The target is a DUF5681 domain-containing protein from Rhodobacterales.

Target sequence: MYRSGVLVGIPRAERFAIHKLIVAERRHGGPDQAKARKDRAQAAFLISILAKDRPDDLAEAFEDALSRGPRLRERLEATLARMPESAEGLRGLM

Starting nanobody, numbered sequentially along the chain: QVQLQESGGGLVQAGGSLRLSCAVSGSTFGINIVGWYRQAPGKQREFVASITSAGTTAYRDSVKGRFTISRDNAKNTVYLQMNSLKPEDTAVYYCNAVRLWNGGRLISEDYWGQGTQVTVSS

Predicted structure:
């Protein structure tokens, strides 16, 4: 159960969500598939909350990640393809 | 400026197969994810399958092993091969194309086709 105010007080939650998307892709197809599913669930939860609470910060975190090169972009795309509800939440930001 | 045209729907008996096509035209640069969704009368639209520009695929659990999404980059066309069809697969199937970012900027645009009817009889 999500408690009111918990995410609001956590700095860099949007960057943590991006980190979880990247790590989940790295683990997908490897021996850590259970960890990959957990990472995707954590990222999906954070994205669903941040899209409402801190949409500009979430968008900035994605843009910072995209600026780091095409390999990171491909990792984000692969993970989001496995998380259609989260990708839909992102479409509402802009 | 992106147009999606679905085709390949129709009536088929349970256990049969169909292949849907989604031709993507217009300003297709930067399309990151193409997918299929379906909607039965009176129900919410639901995800079926998706494929990224790099070829990564994802499927709804109830269609894994029966449905295969693929792409032909030369034709700008995405296919959904549907095998072992069941009456519960009956729906209008929609193609969806997503441009999440343009360069380094999150833009979050998506486009929808008009749909193609798939009817699976018992």
């Amino acid at each position: 159960m999500y408690r009111s105010g918990v995410l609001v007080g956590i700095p860099r939650a949007e960057r943590f969500a991006i980190h979880k998307l990247i790590v989940a892709e790295r683990r997908h197809g490897g021996p850590d598939q259970a960890k990959a599913r957990k990472d995707r669930a954590q990222a999906a939860f954070l994205i669903s909350i941040l899209a409402k609470d801190r949409p500009d910060d979430l968008a900035e975190a994605f843009e910072d990640a995209l600026s780091r090169g095409p390999r990171l972009r491909e990792r984000l795309e692969a993970t989001l393809a496995r998380m259609p509800e989260s990708a839909e939440g992102l479409r509402g930001l802009m | 400026q992106v147009q999606l045209q679905e085709s390949g729907g129709g009536l088929v008996q349970a256990g049969g197969s169909l292949r849907l096509s989604c031709a993507v035209s217009g300003s297709t640069f930067g399309i990151n994810i193409v997918g299929w969704y379906r909607q039965a009368p009176g129900k919410q639209r639901e995800f079926v399958a998706s494929i990224t520009s790099a070829g990564t695929t994802a499927y709804r659990d109830s269609v894994k092993g029966r449905f295969t999404i693929s792409r032909d980059n030369a034709k700008n066309t995405v296919y959904l091969q549907m095998n072992s069809l069941k009456p519960e697969d009956t729906a209008v199937y929609y193609c969806n194309a997503v441009r999440l970012w343009n360069g380094g900027r999150l833009i979050s645009e998506d486009y929808w086709g008009q749909g193609t009817q798939v009817t699976v009889s018992s």

All structures and binding effects here are computed rather than measured, so they may be mistaken.

Q: Do the binder changes T52→K and G104→H favor or disfavor binding?

A: They are predicted to disfavor it. T52 in CDR2 only grazes target E77, A78 and A81, and G104 in CDR3 grazes target E63 and L66. The variant cannot be placed reliably on the target. Such light contacts do little to explain the loss, and the starting design remains the incumbent.

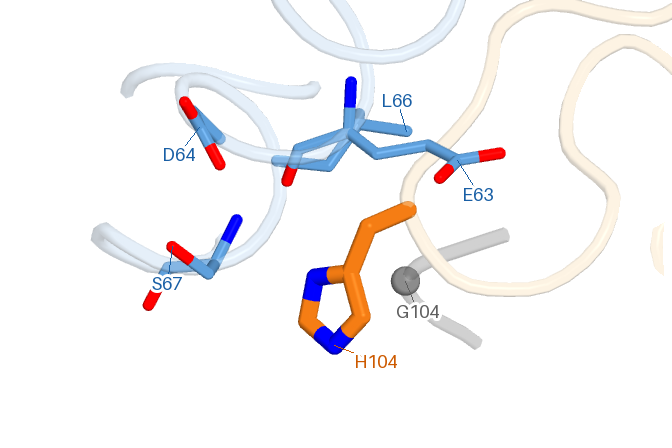
G104→H overlaid on the earlier pose, with the old side chain in gray, the new one in orange, and target E63, D64, L66 and S67 in blue. The close-ups each come from a single predicted structure, whose polar contacts are dashed; only those that persist from model to model count as bonds in the text.

Q: Is the nanobody a worse binder than the incumbent after S50→D and G103→A?

A: Yes, it is predicted to bind worse. S50 in CDR2 hydrogen-bonds to the backbone of target A81, while G103 makes no lasting contact. No dependable pose emerges for the variant. A charged aspartate may be a poor substitute for the serine hydroxyl, though the two changes are not tested separately.

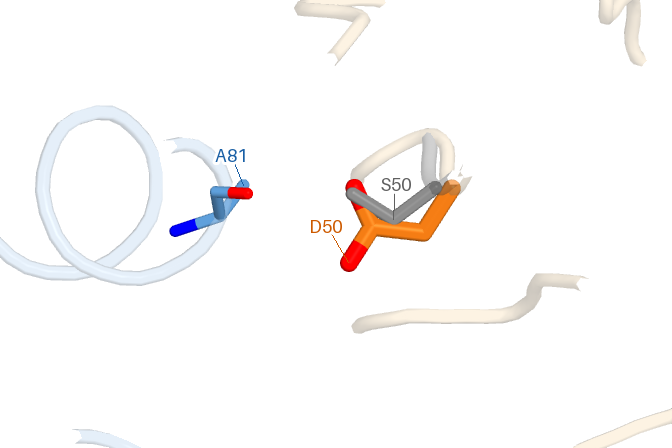
S50→D overlaid on the earlier pose, beside target A81.

Q: What do V98→F and L106→F, both in CDR3, do to binding?

A: They strengthen predicted binding. V98 has no steady partner, whereas F98 reaches target L90 and R91. F106 keeps the leucine's contacts with target A59 and L93 and its backbone hydrogen bond to E63, and trades M94 for packing against F62, E63 and L90.

Binder Y37 and N96 also gain hydrogen bonds to target R91, while binder W101 and S108 lose some packing. The larger side chains plausibly cover this mostly nonpolar helical surface better. Both changes carry forward into the new incumbent.

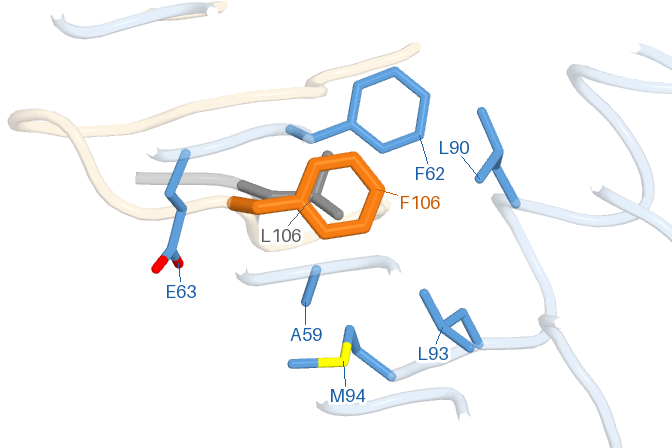
L106→F among target A59, F62, E63, L90, L93 and M94.

Q: Judge the variant with T57→A, I107→V and S108→F: does binding drop?

A: Yes, predicted binding drops sharply. T57 has no regular contact and I107 only brushes target M94, but S108 hydrogen-bonds to the target backbone at L90 and R91. Phenylalanine gives up that hydroxyl. Still, with no convincing pose to inspect, the loss can only be assigned to the combination.

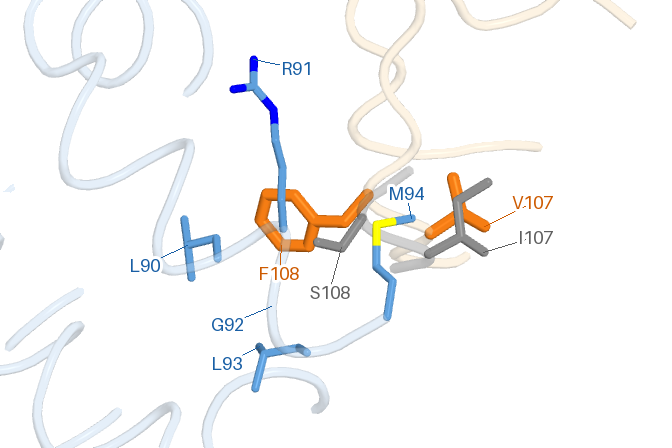
S108→F and I107→V beside the target stretch from L90 to M94.

Q: Do T56→V, F98→L and F106→L compromise recognition of the target?

A: No, predicted recognition is about the same. V56 rests on target A78 just as threonine does. L98 loses the packing on target L90 and R91, but L106 still holds target A59, F62 and L93, and binder W101 and S108 regain packing. Those gains may offset the smaller side chains. The incumbent stays.

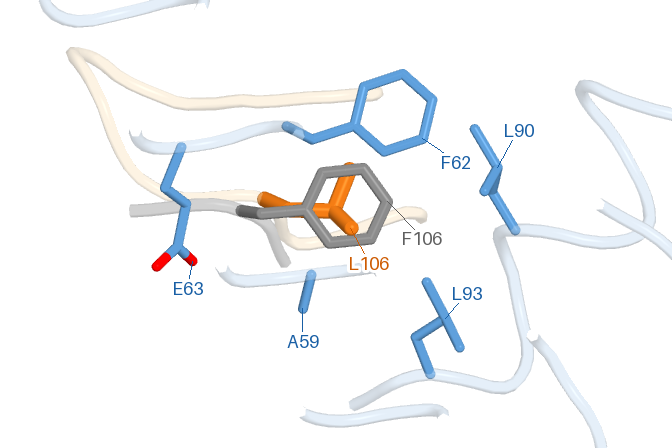
F106→L among target A59, F62, E63, L90 and L93.

Q: Does the combination of T56→S, F106→L and S108→G favor or disfavor binding?

A: It disfavors binding in the prediction. S56 still meets target A78, and L106 keeps much of its patch. G108, however, loses serine's hydrogen bonds to the target backbone. Binder Y37 and N96 also let go of target R91, and binder F98 leaves target L90. Since the previous variant tolerates L106, the glycine is a reasonable suspect.

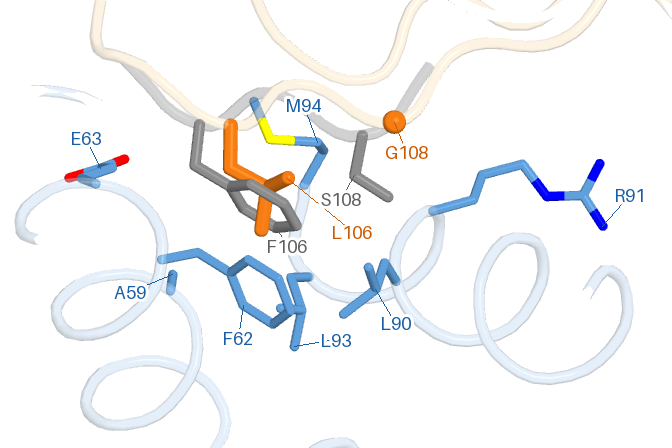
F106→L and S108→G with target A59, F62, E63, L90, R91 and L93.

Q: Does the nanobody bind worse than the incumbent after N96→R, G104→A and F106→H?

A: Yes, it is expected to bind far worse. N96 hydrogen-bonds to target R91, G104 skims target E63, and F106 lies against target F62, L90 and L93. The variant finds no clear docking position. Arginine may repel target R91, and histidine may be too polar for the patch that phenylalanine covers.

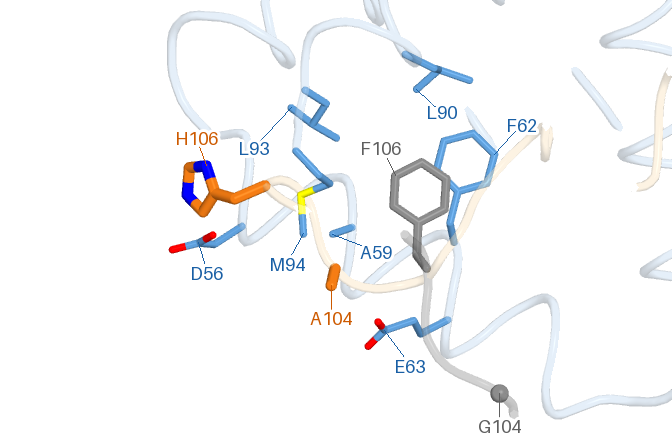
F106→H and G104→A overlaid on the earlier pose, near target A59, F62, E63, L90 and L93.

Q: What happens to binding with I33→F, S50→E and D110→S?

A: Predicted binding weakens greatly. In the incumbent, I33 nestles against target L80 and A81, S50 bonds to the backbone of that same alanine, and D110 forms a salt bridge with target R91. The variant's placement is uncertain, but crowding, a misplaced charge and the missing salt bridge could each contribute.

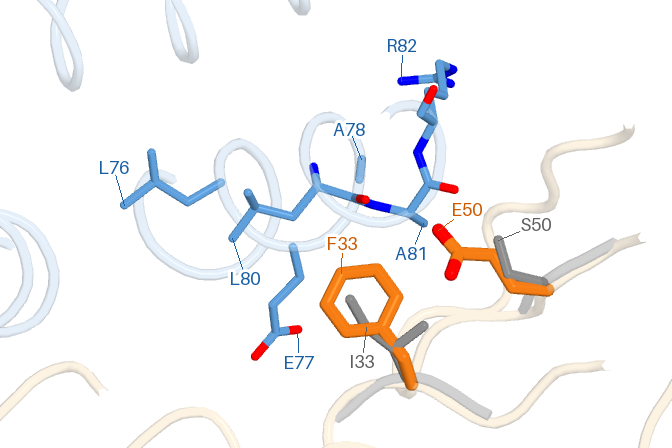
I33→F and S50→E overlaid on the earlier pose, near target E77, L80, A81 and R82.

Q: Consider the variant with S53→N, L100→R and W101→Y: does binding fall?

A: Yes, it falls steeply in the prediction. S53 hardly reaches target E77, but L100 leans on target L80, and W101 spans target F62, L66, R73 and E77, hydrogen-bonding to the last. No trustworthy pose results. A new charge beside a smaller ring probably suits this largely greasy surface poorly.

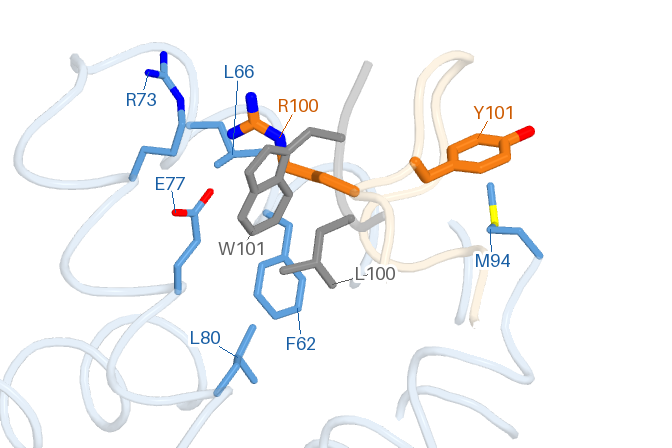
W101→Y and L100→R overlaid on the earlier pose, with target F62, L66, R73, E77 and L80.

Q: Is recognition compromised by S50→G, N96→A and F98→W?

A: Yes, predicted recognition is badly compromised. Glycine and alanine remove the groups that hydrogen-bond to target A81 and R91, while tryptophan needs more room than F98 takes against target L90 and R91. Either effect could matter, and the modelled complex is too uncertain to tell them apart.

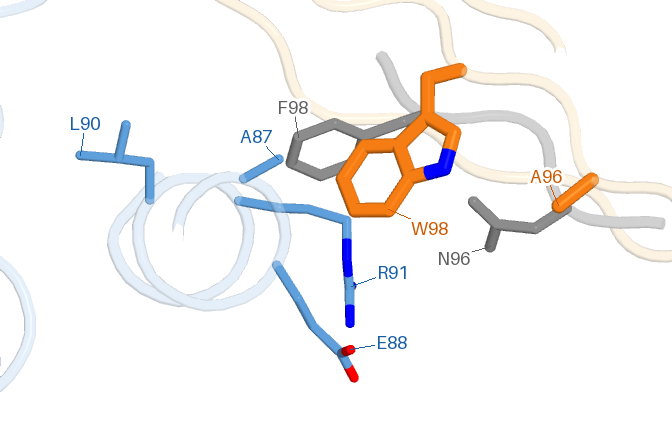
F98→W and N96→A near target A87, E88, L90 and R91.

Q: Taken together, do I33→V, I107→V and S108→F favor or disfavor binding?

A: They strongly favor predicted binding, and all three carry forward. F108 exchanges serine's hydrogen bonds for packing against target A87, L90, R91 and M94. V33 meets target E77 instead of L80 and A81, and V107 remains peripheral. The whole pose shifts: binder Y37 replaces S50 in bonding to the backbone of target A81, and binder F47 moves from target P84 to A81 and R82.

The same changes at 107 and 108 fare very poorly alongside T57→A, so context matters. Perhaps the smaller V33 lets the nanobody settle where F108 fits.

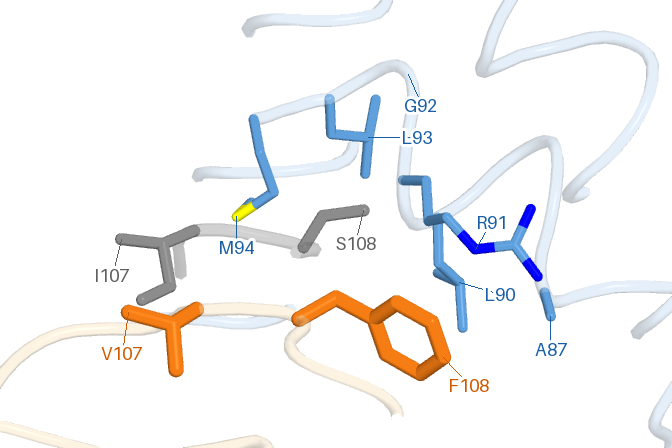
S108→F and I107→V with target A87, L90, R91, L93 and M94.

Q: Is the nanobody a worse binder than this new incumbent after F98→Y, L100→E and G104→S?

A: Yes, its computed binding is much worse. In the shifted pose, F98 sits on target E77, L80 and A81, and L100 on target L66, L76, E77 and L80, while G104 is marginal. The variant has no well-defined pose. Glutamate would put a negative charge among leucines and beside another glutamate, a likely penalty, and tyrosine's hydroxyl may add to it.

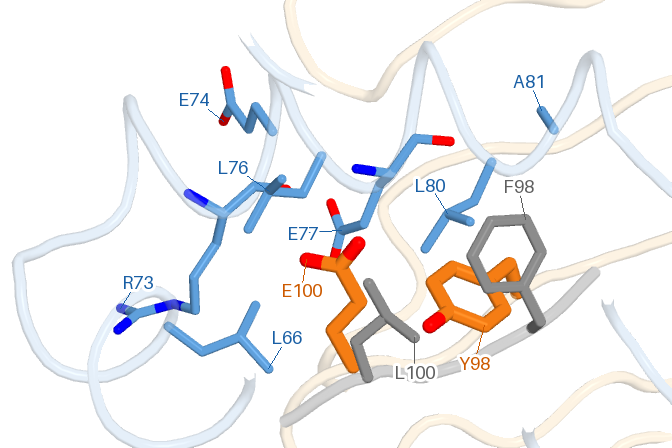
L100→E and F98→Y overlaid on the earlier pose, with target L66, L76, E77, L80 and A81.

Q: What do N32→K, T57→L and A58→N do to binding?

A: They weaken predicted binding severely. The nanobody docks differently: N32 hydrogen-bonds to target E77, but K32 lies against target E63 and M94. Positions 57 and 58 leave target H28, with L57 finding no steady partner and N58 meeting target S67 and R68. These new contacts apparently fail to make up for the old arrangement.

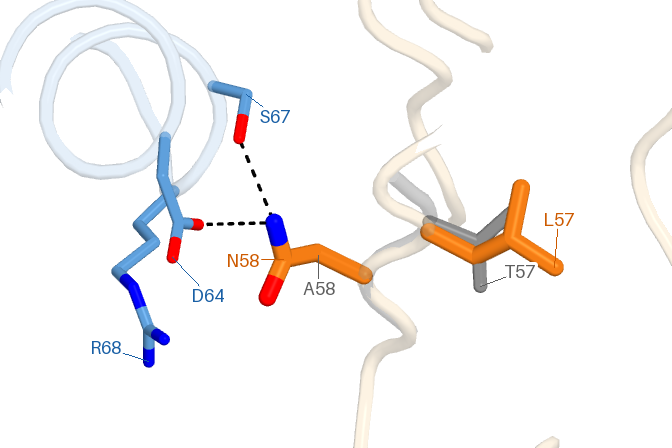
A58→N and T57→L near target D64, S67 and R68, with the old binder overlaid on the new pose.

Q: Judge the variant with Y59→F and R105→L: does binding drop?

A: Yes, it is predicted to drop a long way. Y59 bonds to target R82 through its own backbone, which phenylalanine retains, and R105 only just reaches target E63. The variant cannot be positioned with confidence. Losing a positive charge near that glutamate might matter, but the contacts do not explain so large a loss.

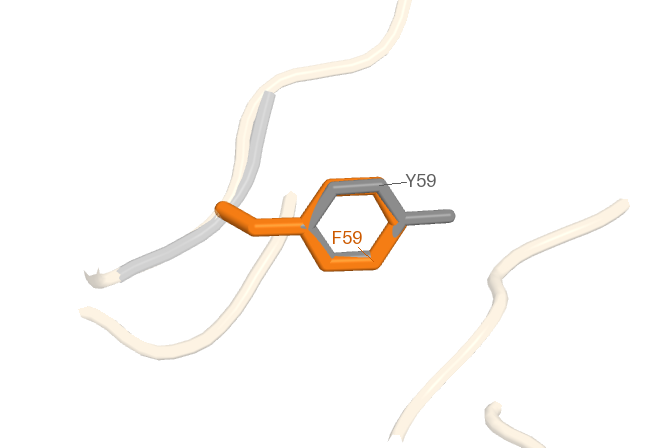
Y59→F overlaid on the earlier pose, with no target residue close enough to draw.

Q: Do L100→R, W101→S and D110→Y compromise recognition?

A: Yes, modelled recognition suffers heavily. L100 occupies the target's leucine patch, W101 covers target L66, S67 and R73, and D110 pairs with target R91. No reliable complex is found. The variant plausibly pays for burying a charge, shedding a broad ring and breaking a salt bridge, in unknown shares.

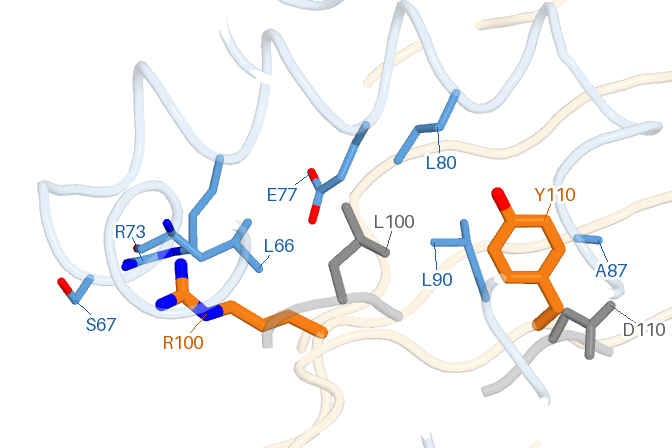
L100→R and D110→Y overlaid on the earlier pose, with target L66, E77, L80, A87 and L90.

Q: Is binding favored or disfavored by T57→V, Y59→P and F98→R?

A: It is strongly disfavored in the prediction. T57 merely brushes target H28, so the other changes look more consequential, although the variant's pose is unresolved. Proline could disturb the backbone that bonds to target R82. Arginine might pair with target E77, but seems a poor replacement for phenylalanine against target L80 and A81.

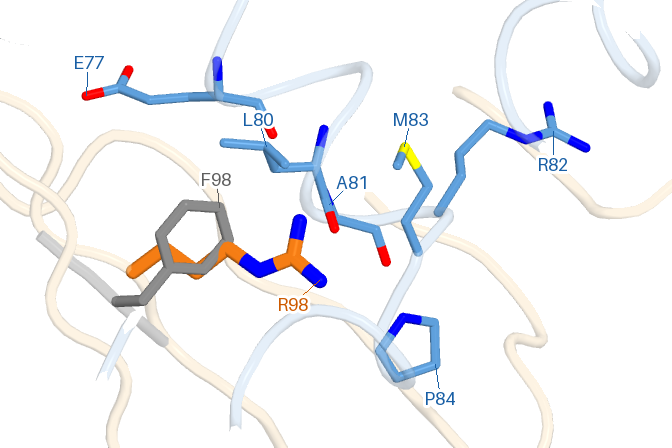
F98→R overlaid on the earlier pose, near target E77, L80, A81 and P84.

Q: After F98→E, F106→L and F108→G, is the nanobody a worse binder than the incumbent?

A: Yes, it is predicted to be far worse. These phenylalanines cover much of the site: F98 at target L80 and A81, F106 around target F62 and L93, and F108 around target L90. The variant settles into no clear pose, probably because so much nonpolar packing disappears at once. E98 may also repel target E77.

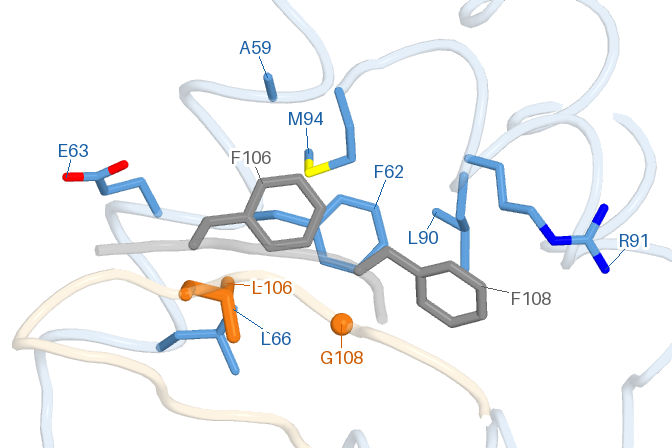
F106→L and F108→G overlaid on the earlier pose, with target A59, F62, L66, L90, R91 and M94.

Q: What is the effect of N32→Y, T57→A and G104→M on binding?

A: They strengthen predicted binding, and this variant becomes the incumbent. Y32 gives up asparagine's hydrogen bond to target E77, A57 has no lasting contact, and M104 only skims target E63, as glycine does.

The new contacts appear in CDR2, where binder T52 hydrogen-bonds to and packs against target E74, and binder S53 bonds to target E77. Meanwhile, a salt bridge between binder D61 and target R37 is lost. The benefit seems indirect, perhaps from a small loop adjustment, and no single change can claim it.

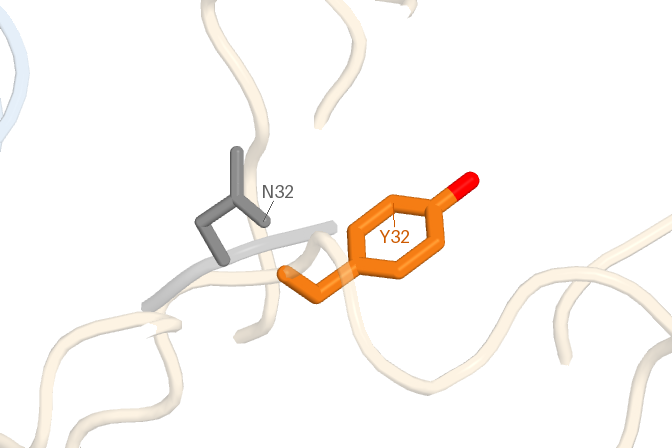
N32→Y with the old binder overlaid on the new pose and no target residue close enough to draw.

That last variant is the best overall, with a confidently modelled interface and far better predicted binding than the start. It carries N32→Y, I33→V, T57→A, V98→F, G104→M, L106→F, I107→V and S108→F.

Final sequence: QVQLQESGGGLVQAGGSLRLSCAVSGSTFGIYVVGWYRQAPGKQREFVASITSAGTAAYRDSVKGRFTISRDNAKNTVYLQMNSLKPEDTAVYYCNAFRLWNGMRFVFEDYWGQGTQVTVSS

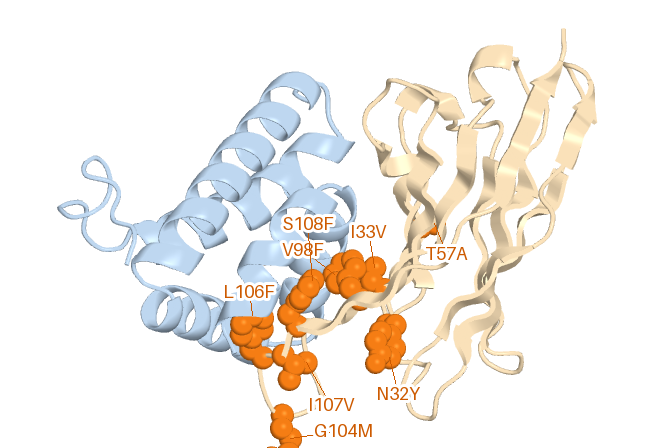
The whole final complex, with the target in pale blue, the binder in pale orange, and side chains that differ from the start as orange spheres.

Against this target, the predictions favor a CDR3 that spreads large nonpolar side chains across the helices. Binder F98 and L100 cover the area around target L80, and binder W101 lies on target L66, S67 and R73. Binder F106 occupies the patch around target F62 and L93, and binder F108 covers target A87, L90 and R91. Leucines at 98 and 106 are tolerated in one variant before the pose shifts, so nonpolar character may matter more there than a ring.

Around that core, the favored design has matching polar groups. Binder D110 and R105 form salt bridges with target R91 and E63, respectively, and the small hydroxyl side chains of binder T52, S53 and T56 bond to target E74 and E77. The framework aromatics Y37, F47 and W112 meet target A81, R82 and P84, supported by a backbone hydrogen bond from binder Y59.

The predictions argue against charges at binder positions 98 and 100, histidine at 106, glycine at 108, a smaller residue at 101 and the loss of D110. Each warning comes from variants with several changes, and combinations deserve care: the same F108 appears in both a large predicted loss and a large predicted gain.